# Side-chain edits at the interface of a helical minibinder

The target was a lipocalin/cytosolic fatty-acid binding domain-containing protein from Cytophagales: MIYLTKEEKAKFEVVSHVDLNKYLGKWYEIAHLPFKFEDGCSNITATYTLNNNGSISVLNERMKDGKTKQATGKAKVVDKNSGAKLKVTFFWPFYGDYWIIKLDENYSYSVVGTPNRKFLWILSRTKQIDSELNSELIEFAKSKGFNVDNLIKTSHN

The starting binder had 65 residues: QSLLEKYSPDELRSQLMISALAASEPYGPPGENPADVLIRWIRRNGYFTDEEKEAYIAILREAFR

Modelled complex:
């Protein structure tokens, strides 16, 4: 008889399928775990567009000190079966992990994390989400081993 | 084209900063300053001139002071 540890039961899994065409476009960040690049920022968005060669262009925009700041990168899907594991680069050849761990059936919200639980983003097609959904997404992230006590809410105007 | 020529100073800082943070997850040991992941590679890398290396390293050190 093999007993599963608590850590094994909390195994990190991604969503089973992502339709990339539905995932493209603009996402508003609702909350994130500490990520120095986003310190003191508001109006944080990520916009994904598909290139002819199959790669994904990433435009990250943020407001800091009254100024719009941008970073541009590239992403690629690295798992054929789900389409939910991506790698993103803003300075080749360094890639960070982008794992879609929860995704609305209508693509209205997305929870993205890193496998080591260091980083997490709650994304939405709208600038705000209702309090019931927000609580659900936070509890989901907590159940997956993320330290949600450190979540930082992002404002949008 | 050199990244020094492609980006304004503020744009280059943004690119390097987000890259260091993103890369700190898969490549660096826990608790390491995120800049150090990129700095180690930049120093060893043959793609950049010495001028480029010094500029990128200085930006990363300032951003993650």
């Amino acid at each position: 008889m093999i007993y599963l540890t608590k850590e094994e039961k909390a195994k990190f899994e991604v969503v089973s399928h992502v339709d990339l065409n539905k995932y493209l476009g603009k996402w508003y960040e609702i909350a994130h775990l500490p990520f120095k690049f986003e310190d003191g920022c508001s109006n944080i968005t990520a916009t994904y567009t598909l290139n002819n060669n199959g790669s994904i262009s990433v435009l990250n925009e943020r407001m800091k000190d009254g100024k719009t700041k941008q970073a541009t990168g590239k992403a690629k899907v690295v798992d054929k079966n789900s389409g939910a594991k991506l790698k993103v680069t803003f300075f080749w050849p360094f890639y960070g992990d982008y794992w879609i761990i929860k995704l609305d059936e209508n693509y209205s919200y997305s929870v993205v994390g890193t496998p080591n639980r260091k980083f997490l983003w709650i994304l939405s097609r709208t600038k705000q989400i209702d309090s019931e959904l927000n609580s659900e997404l936070i509890e989901f992230a907590k159940s997956k081993g993320f330290n949600v006590d450190n979540l930082i809410k992002t404002s949008h105007n | 084209q050199s990244l020094l020529e492609k980006y304004s100073p503020d744009e280059l800082r943004s690119q390097l900063m987000i890259s260091a943070l993103a890369a700190s997850e898969p490549y660096g040991p826990p608790g390491e300053n995120p800049a150090d992941v990129l700095i180690r590679w930049i120093r060893r890398n043959g793609y950049f001139t010495d001028e480029e290396k010094e500029a990128y390293i200085a930006i990363l050190r300032e951003a993650f002071r």

The site comprised an aromatic loop (target F90–F94), a second aromatic patch (target F35, K36 and F37), and polar flanks near target R62 and N116. The binder laid its first helix across these and surrounded target F91 with mostly hydrophobic side chains. Each round edited the template, meaning the best binder so far, and was compared with it. All structures and binding outcomes here were computed, and none was measured.

## 1. S14Q/L21Y/P26E

S14Q/L21Y/P26E, all in helix 1, was predicted to weaken binding greatly. Binder S14 had hydrogen-bonded to target R62, L21 had rested on target F35, K36 and F37, and P26 had only grazed the surface. The variant could not be placed reliably, leaving the cause unresolved.

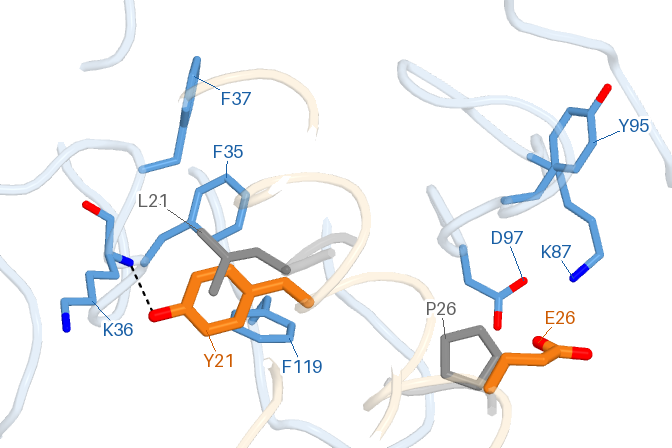
L21Y and P26E near target F35, K36, F37 and D97, with old side chains gray, new ones orange and target residues blue. Dashes in these pictures mark polar contacts in a single prediction; only those that persist from model to model count as bonds in the text.

## 2. L21Y/Y47H

With L21Y/Y47H, predicted binding was weaker. The larger tyrosine kept target F35 and K36, traded F37 for F119, and hydrogen-bonded to the K36 backbone. In the loop, binder H47 still met target W92. Binder S19 and F64, however, lost target F90 and K36 respectively, which may have outweighed the gains.

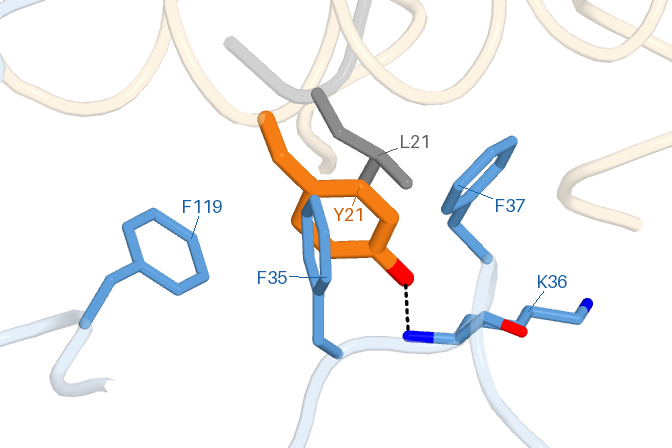
L21Y beside target F35, K36, F37 and F119.

## 3. S14Q/P26E/Y47H

Computed binding went down sharply with S14Q/P26E/Y47H. These edits lengthened the partner of target R62, added a charge near target D97, and shrank the ring against target W92. No dependable pose emerged to show which mattered.

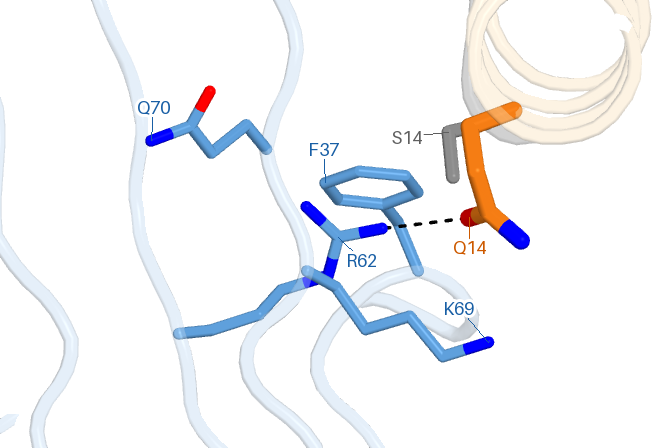
S14Q near target F37, R62, K69 and Q70.

## 4. S14Q/L21Y

S14Q/L21Y was predicted to weaken binding. Both new side chains kept their predecessors' partners, but binder M17 left target K36, S19 lost its hydrogen bond to the target F90 backbone, and E25 left target D97. The bulkier pair may have unsettled helix 1.

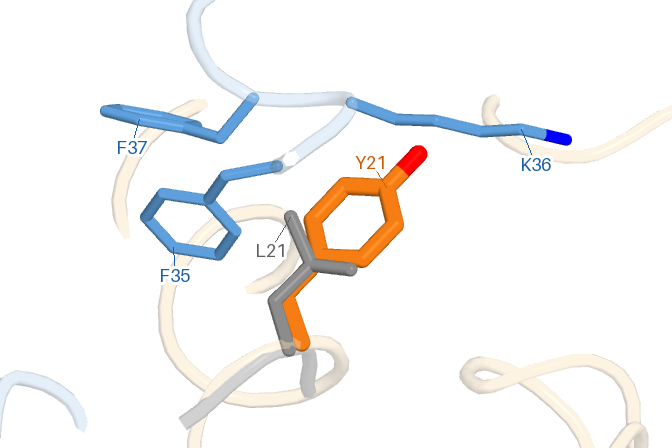
L21Y against target F35, K36 and F37.

## 5. S19E/A22P/F48L

For S19E/A22P/F48L, predicted binding was far weaker, with no trustworthy pose. Binder S19 had hydrogen-bonded to the backbone of target F90 and F91, A22 had skimmed target F35, and F48 had covered target F91. A charge among aromatic rings, a helix-disrupting proline and a lost ring were all plausible causes.

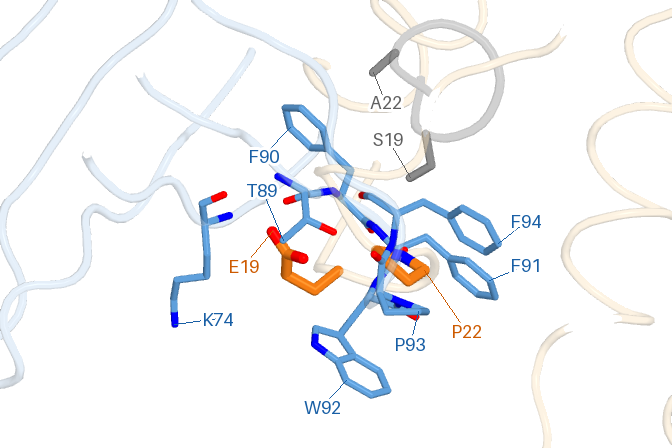
S19E and A22P near target F90–F94, with the variant overlaid on the template's pose.

## 6. S14Q/Y47H

S14Q/Y47H sent computed binding steeply down. The new side chains at the target R62 and W92 contacts could not be assessed because the pose was uncertain. Evidently the collapse in round 3 had not required P26E.

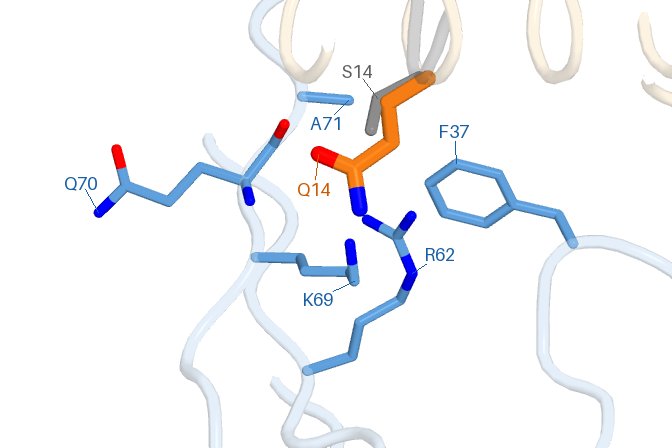
S14Q near target R62, K69 and Q70, with the variant overlaid on the template's pose.

## 7. Y7S/Y27I/F64D

Y7S/Y27I/F64D was predicted to weaken binding severely. Binder Y7 had only brushed target T72, whereas Y27 had lain on target F94 and F64 on target K36. No reliable complex resulted. Removing these rings may have cost both interface packing and support for the binder's fold.

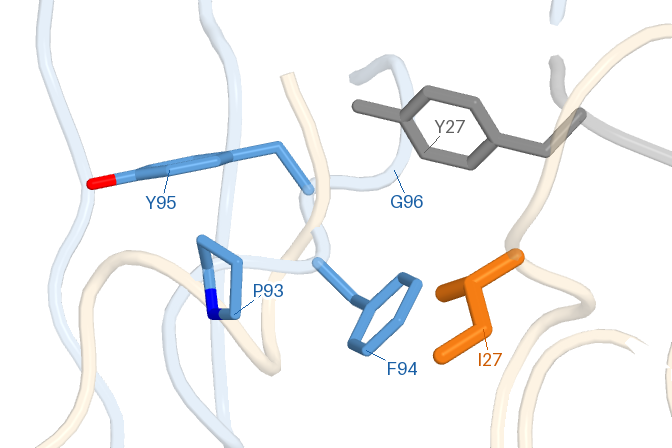
Y27I near target P93, F94 and Y95, with the variant overlaid on the template's pose.

## 8. L21Y/P26E/L38F

With L21Y/P26E/L38F, predicted binding was far stronger, and this variant became the template. Binder Y21 retained target F35, K36 and F37. Unlike the proline, E26 hydrogen-bonded to target N116. In helix 2, F38 kept the leucine's partners, target F91 and F94, while offering them a broader, aromatic face.

The pose shifted: binder E11 gained hydrogen bonds to target T72 and binder L12 reached target F91, although binder Q15, M17 and I18 each gave up a contact. Round 1 had carried S14Q in place of L38F, which suggested a role for the phenylalanine without isolating it.

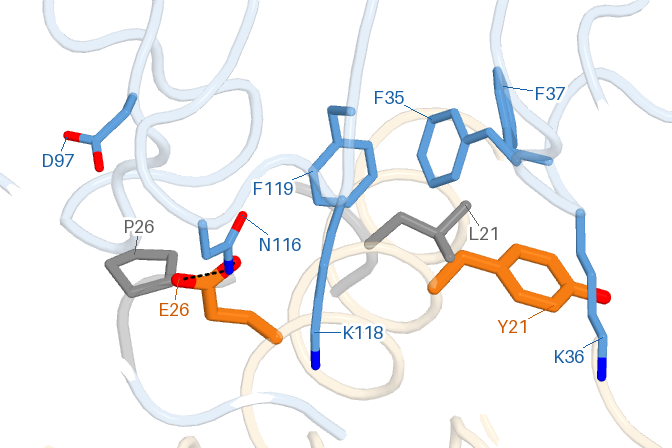
L21Y and P26E near target F35, K36, F37, N116 and K118.

## 9. I18A/W41A

Computed binding went down heavily with I18A/W41A, and the pose became uncertain. Binder I18 had contacted target F37 and F90, while W41 in helix 2 had spanned target F91, P93 and F94. Alanine was probably too small to cover these hydrophobic surfaces.

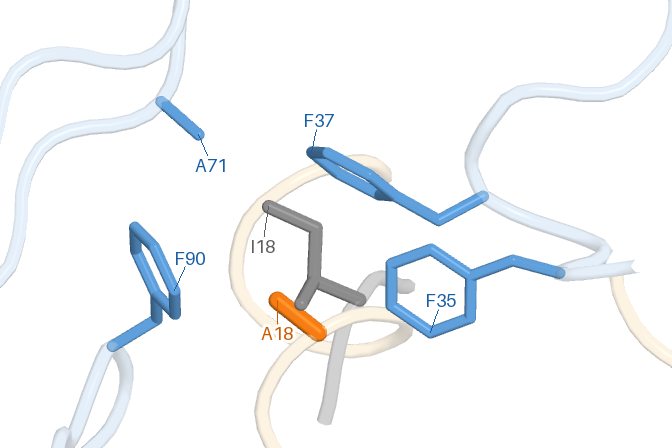
I18A near target F35, F37, A71 and F90.

## 10. D10E/S14Q

D10E/S14Q was predicted to strengthen binding and was carried forward into the template. Binder Q14 preserved the hydrogen bond to target R62, and its longer side chain also lay against target Q70 and A71. Binder I18 regained target F35.

This packing may have offset the losses: binder E10 dropped the aspartate's salt bridge to target K69, E11 released target T72, and Q15 left target A71. S14Q had previously appeared only in weaker predictions, so its value seemed to depend on context.

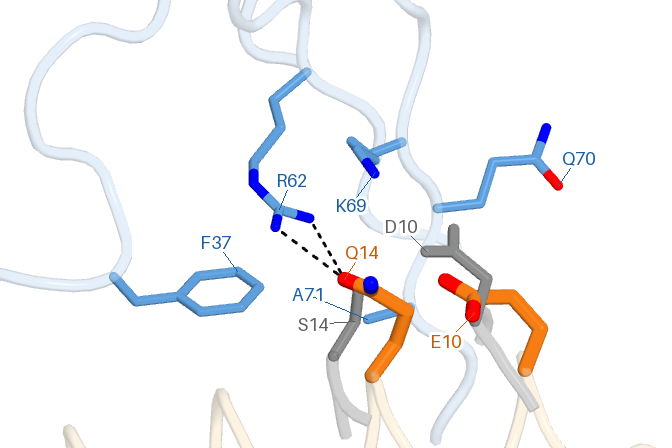
S14Q and D10E near target R62, K69, Q70 and A71.

## 11. Y21T/E25I/W41L

Predicted binding was weaker for Y21T/E25I/W41L. Binder T21 kept the tyrosine's partners, and I25 added target F35 and K118 to the glutamate's contact with target F119. However, L41 held only target F94, abandoning F91 and P93, while binder A23 and Y27 lost target F94. Thinner coverage of the aromatic loop was a likely cost.

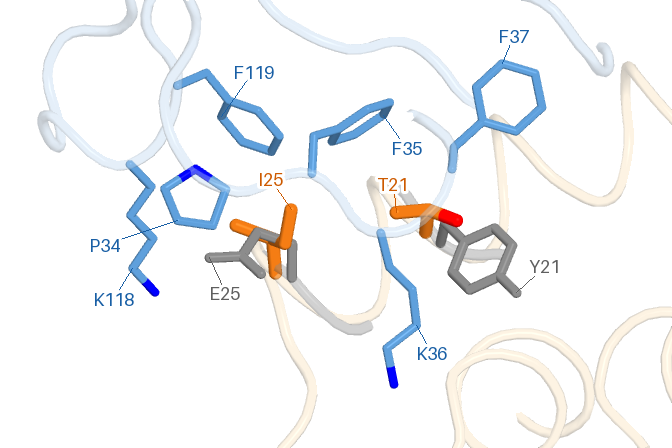
E25I and Y21T beside target F35, K36, F37, K118 and F119.

## 12. Y21I/A22K/Y47R

Y21I/A22K/Y47R drove computed binding far down. Binder I21 kept the same partners, K22 added target F119 to F35, and R47 held target W92 but lost P93. Binder Q14 left target Q70 and A71, while E26 lost its backbone hydrogen bond to target K118 and approached the like-charged target D97. Placing charges against aromatic surfaces may have disturbed the fit.

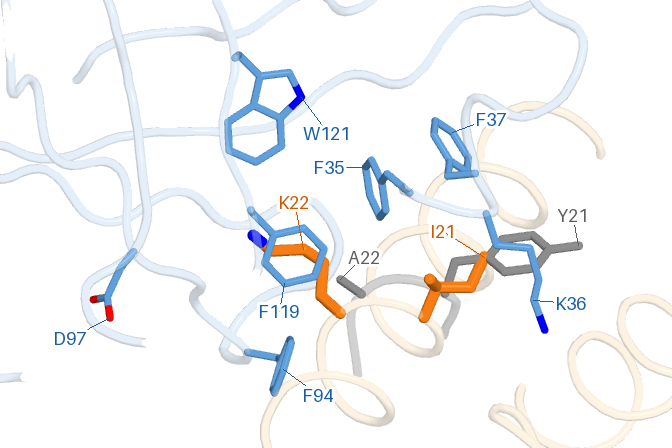
Y21I and A22K near target F35, K36, F37 and F119.

## 13. A23L/F48L

A23L/F48L was predicted to weaken binding greatly and yielded no credible pose. Leucine may have crowded target F94, where binder A23 had sat, or covered target F91 less well than binder F48 had. F48L had also featured in round 5, but never alone.

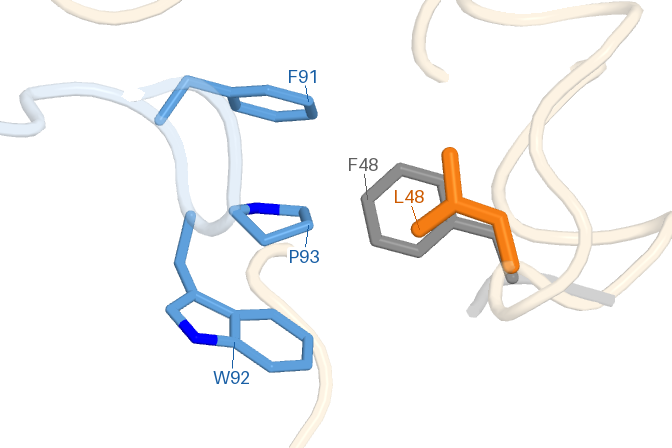
F48L near target F91, W92 and P93, with the variant overlaid on the template's pose.

## 14. Y21L/A22L/E26Q

With Y21L/A22L/E26Q, predicted binding was much weaker. Binder L21 kept the tyrosine's partners, and L22 reached beyond target F35 to F90, F94 and F119. Yet Q26 lacked the glutamate's hydrogen bonds to target N116 and K118, binder Q14 left target Q70 and A71, and Q15 lost a hydrogen bond to target T72. Added central bulk may have loosened both polar flanks.

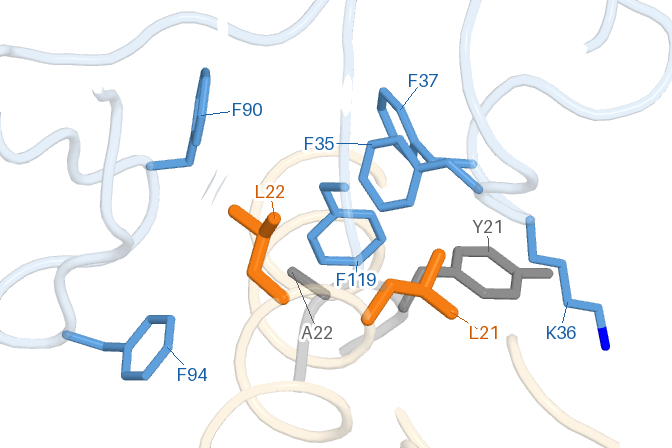
Y21L and A22L among target F35, K36, F37, F90, F94 and F119.

## 15. M17V/Y47F

Computed binding went down with M17V/Y47F. Binder V17 packed against target F37, which the methionine had scarcely reached, and F47 retained target W92 and P93. The contacts did not explain the decline, although valine generally suits helices less well than methionine.

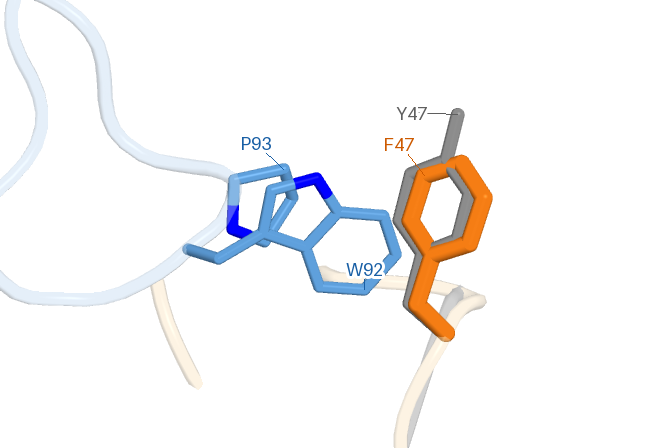
Y47F beside target W92 and P93.

## 16. L12F/L16F

L12F/L16F was predicted to weaken binding drastically, leaving no reliable pose. Both leucines had contacted target F91 from helix 1, and larger, more rigid side chains may have overfilled the space around it.

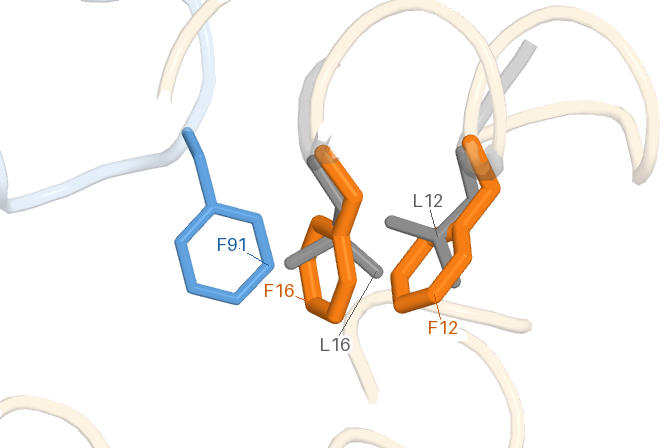
L16F and L12F near target F91, with the variant overlaid on the template's pose.

## The final design and what the predictions favored

The best design came from round 10 and carried D10E/S14Q/L21Y/P26E/L38F. Its interface was confidently modelled, and its predicted binding was far stronger than at the start.

Final sequence: QSLLEKYSPEELRQQLMISAYAASEEYGPPGENPADVFIRWIRRNGYFTDEEKEAYIAILREAFR

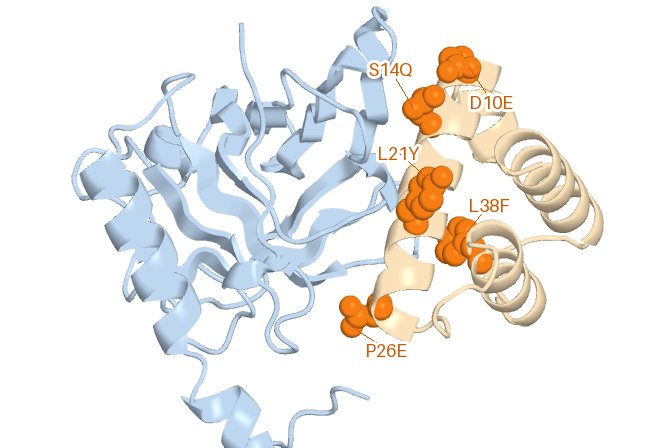
The final complex, with the target pale blue, the binder pale orange and side chains differing from the start as orange spheres.

The predictions favored a close hydrophobic enclosure of the target's aromatic loop. Binder L3, L12, L16, F38, W41, F48 and Y56 surrounded target F91; A23, Y27, F38 and W41 met target F94; and Y47 covered target W92 and P93. At the target F35–F37 patch, they favored an aliphatic binder residue at 18, tyrosine at 21 and a small residue at 22. The flanks suited long polar side chains: binder Q14 at target R62, Q15 at target T72 and E26 at target N116. A salt bridge to target K69 appeared dispensable.

Because edits always came in groups, these preferences remained inferences. The predictions argued against shrinking binder positions 18, 41 or 48, enlarging 12, 16, 22 or 23, replacing Y47, and introducing charge or proline where helix 1 crossed the target's aromatic rings.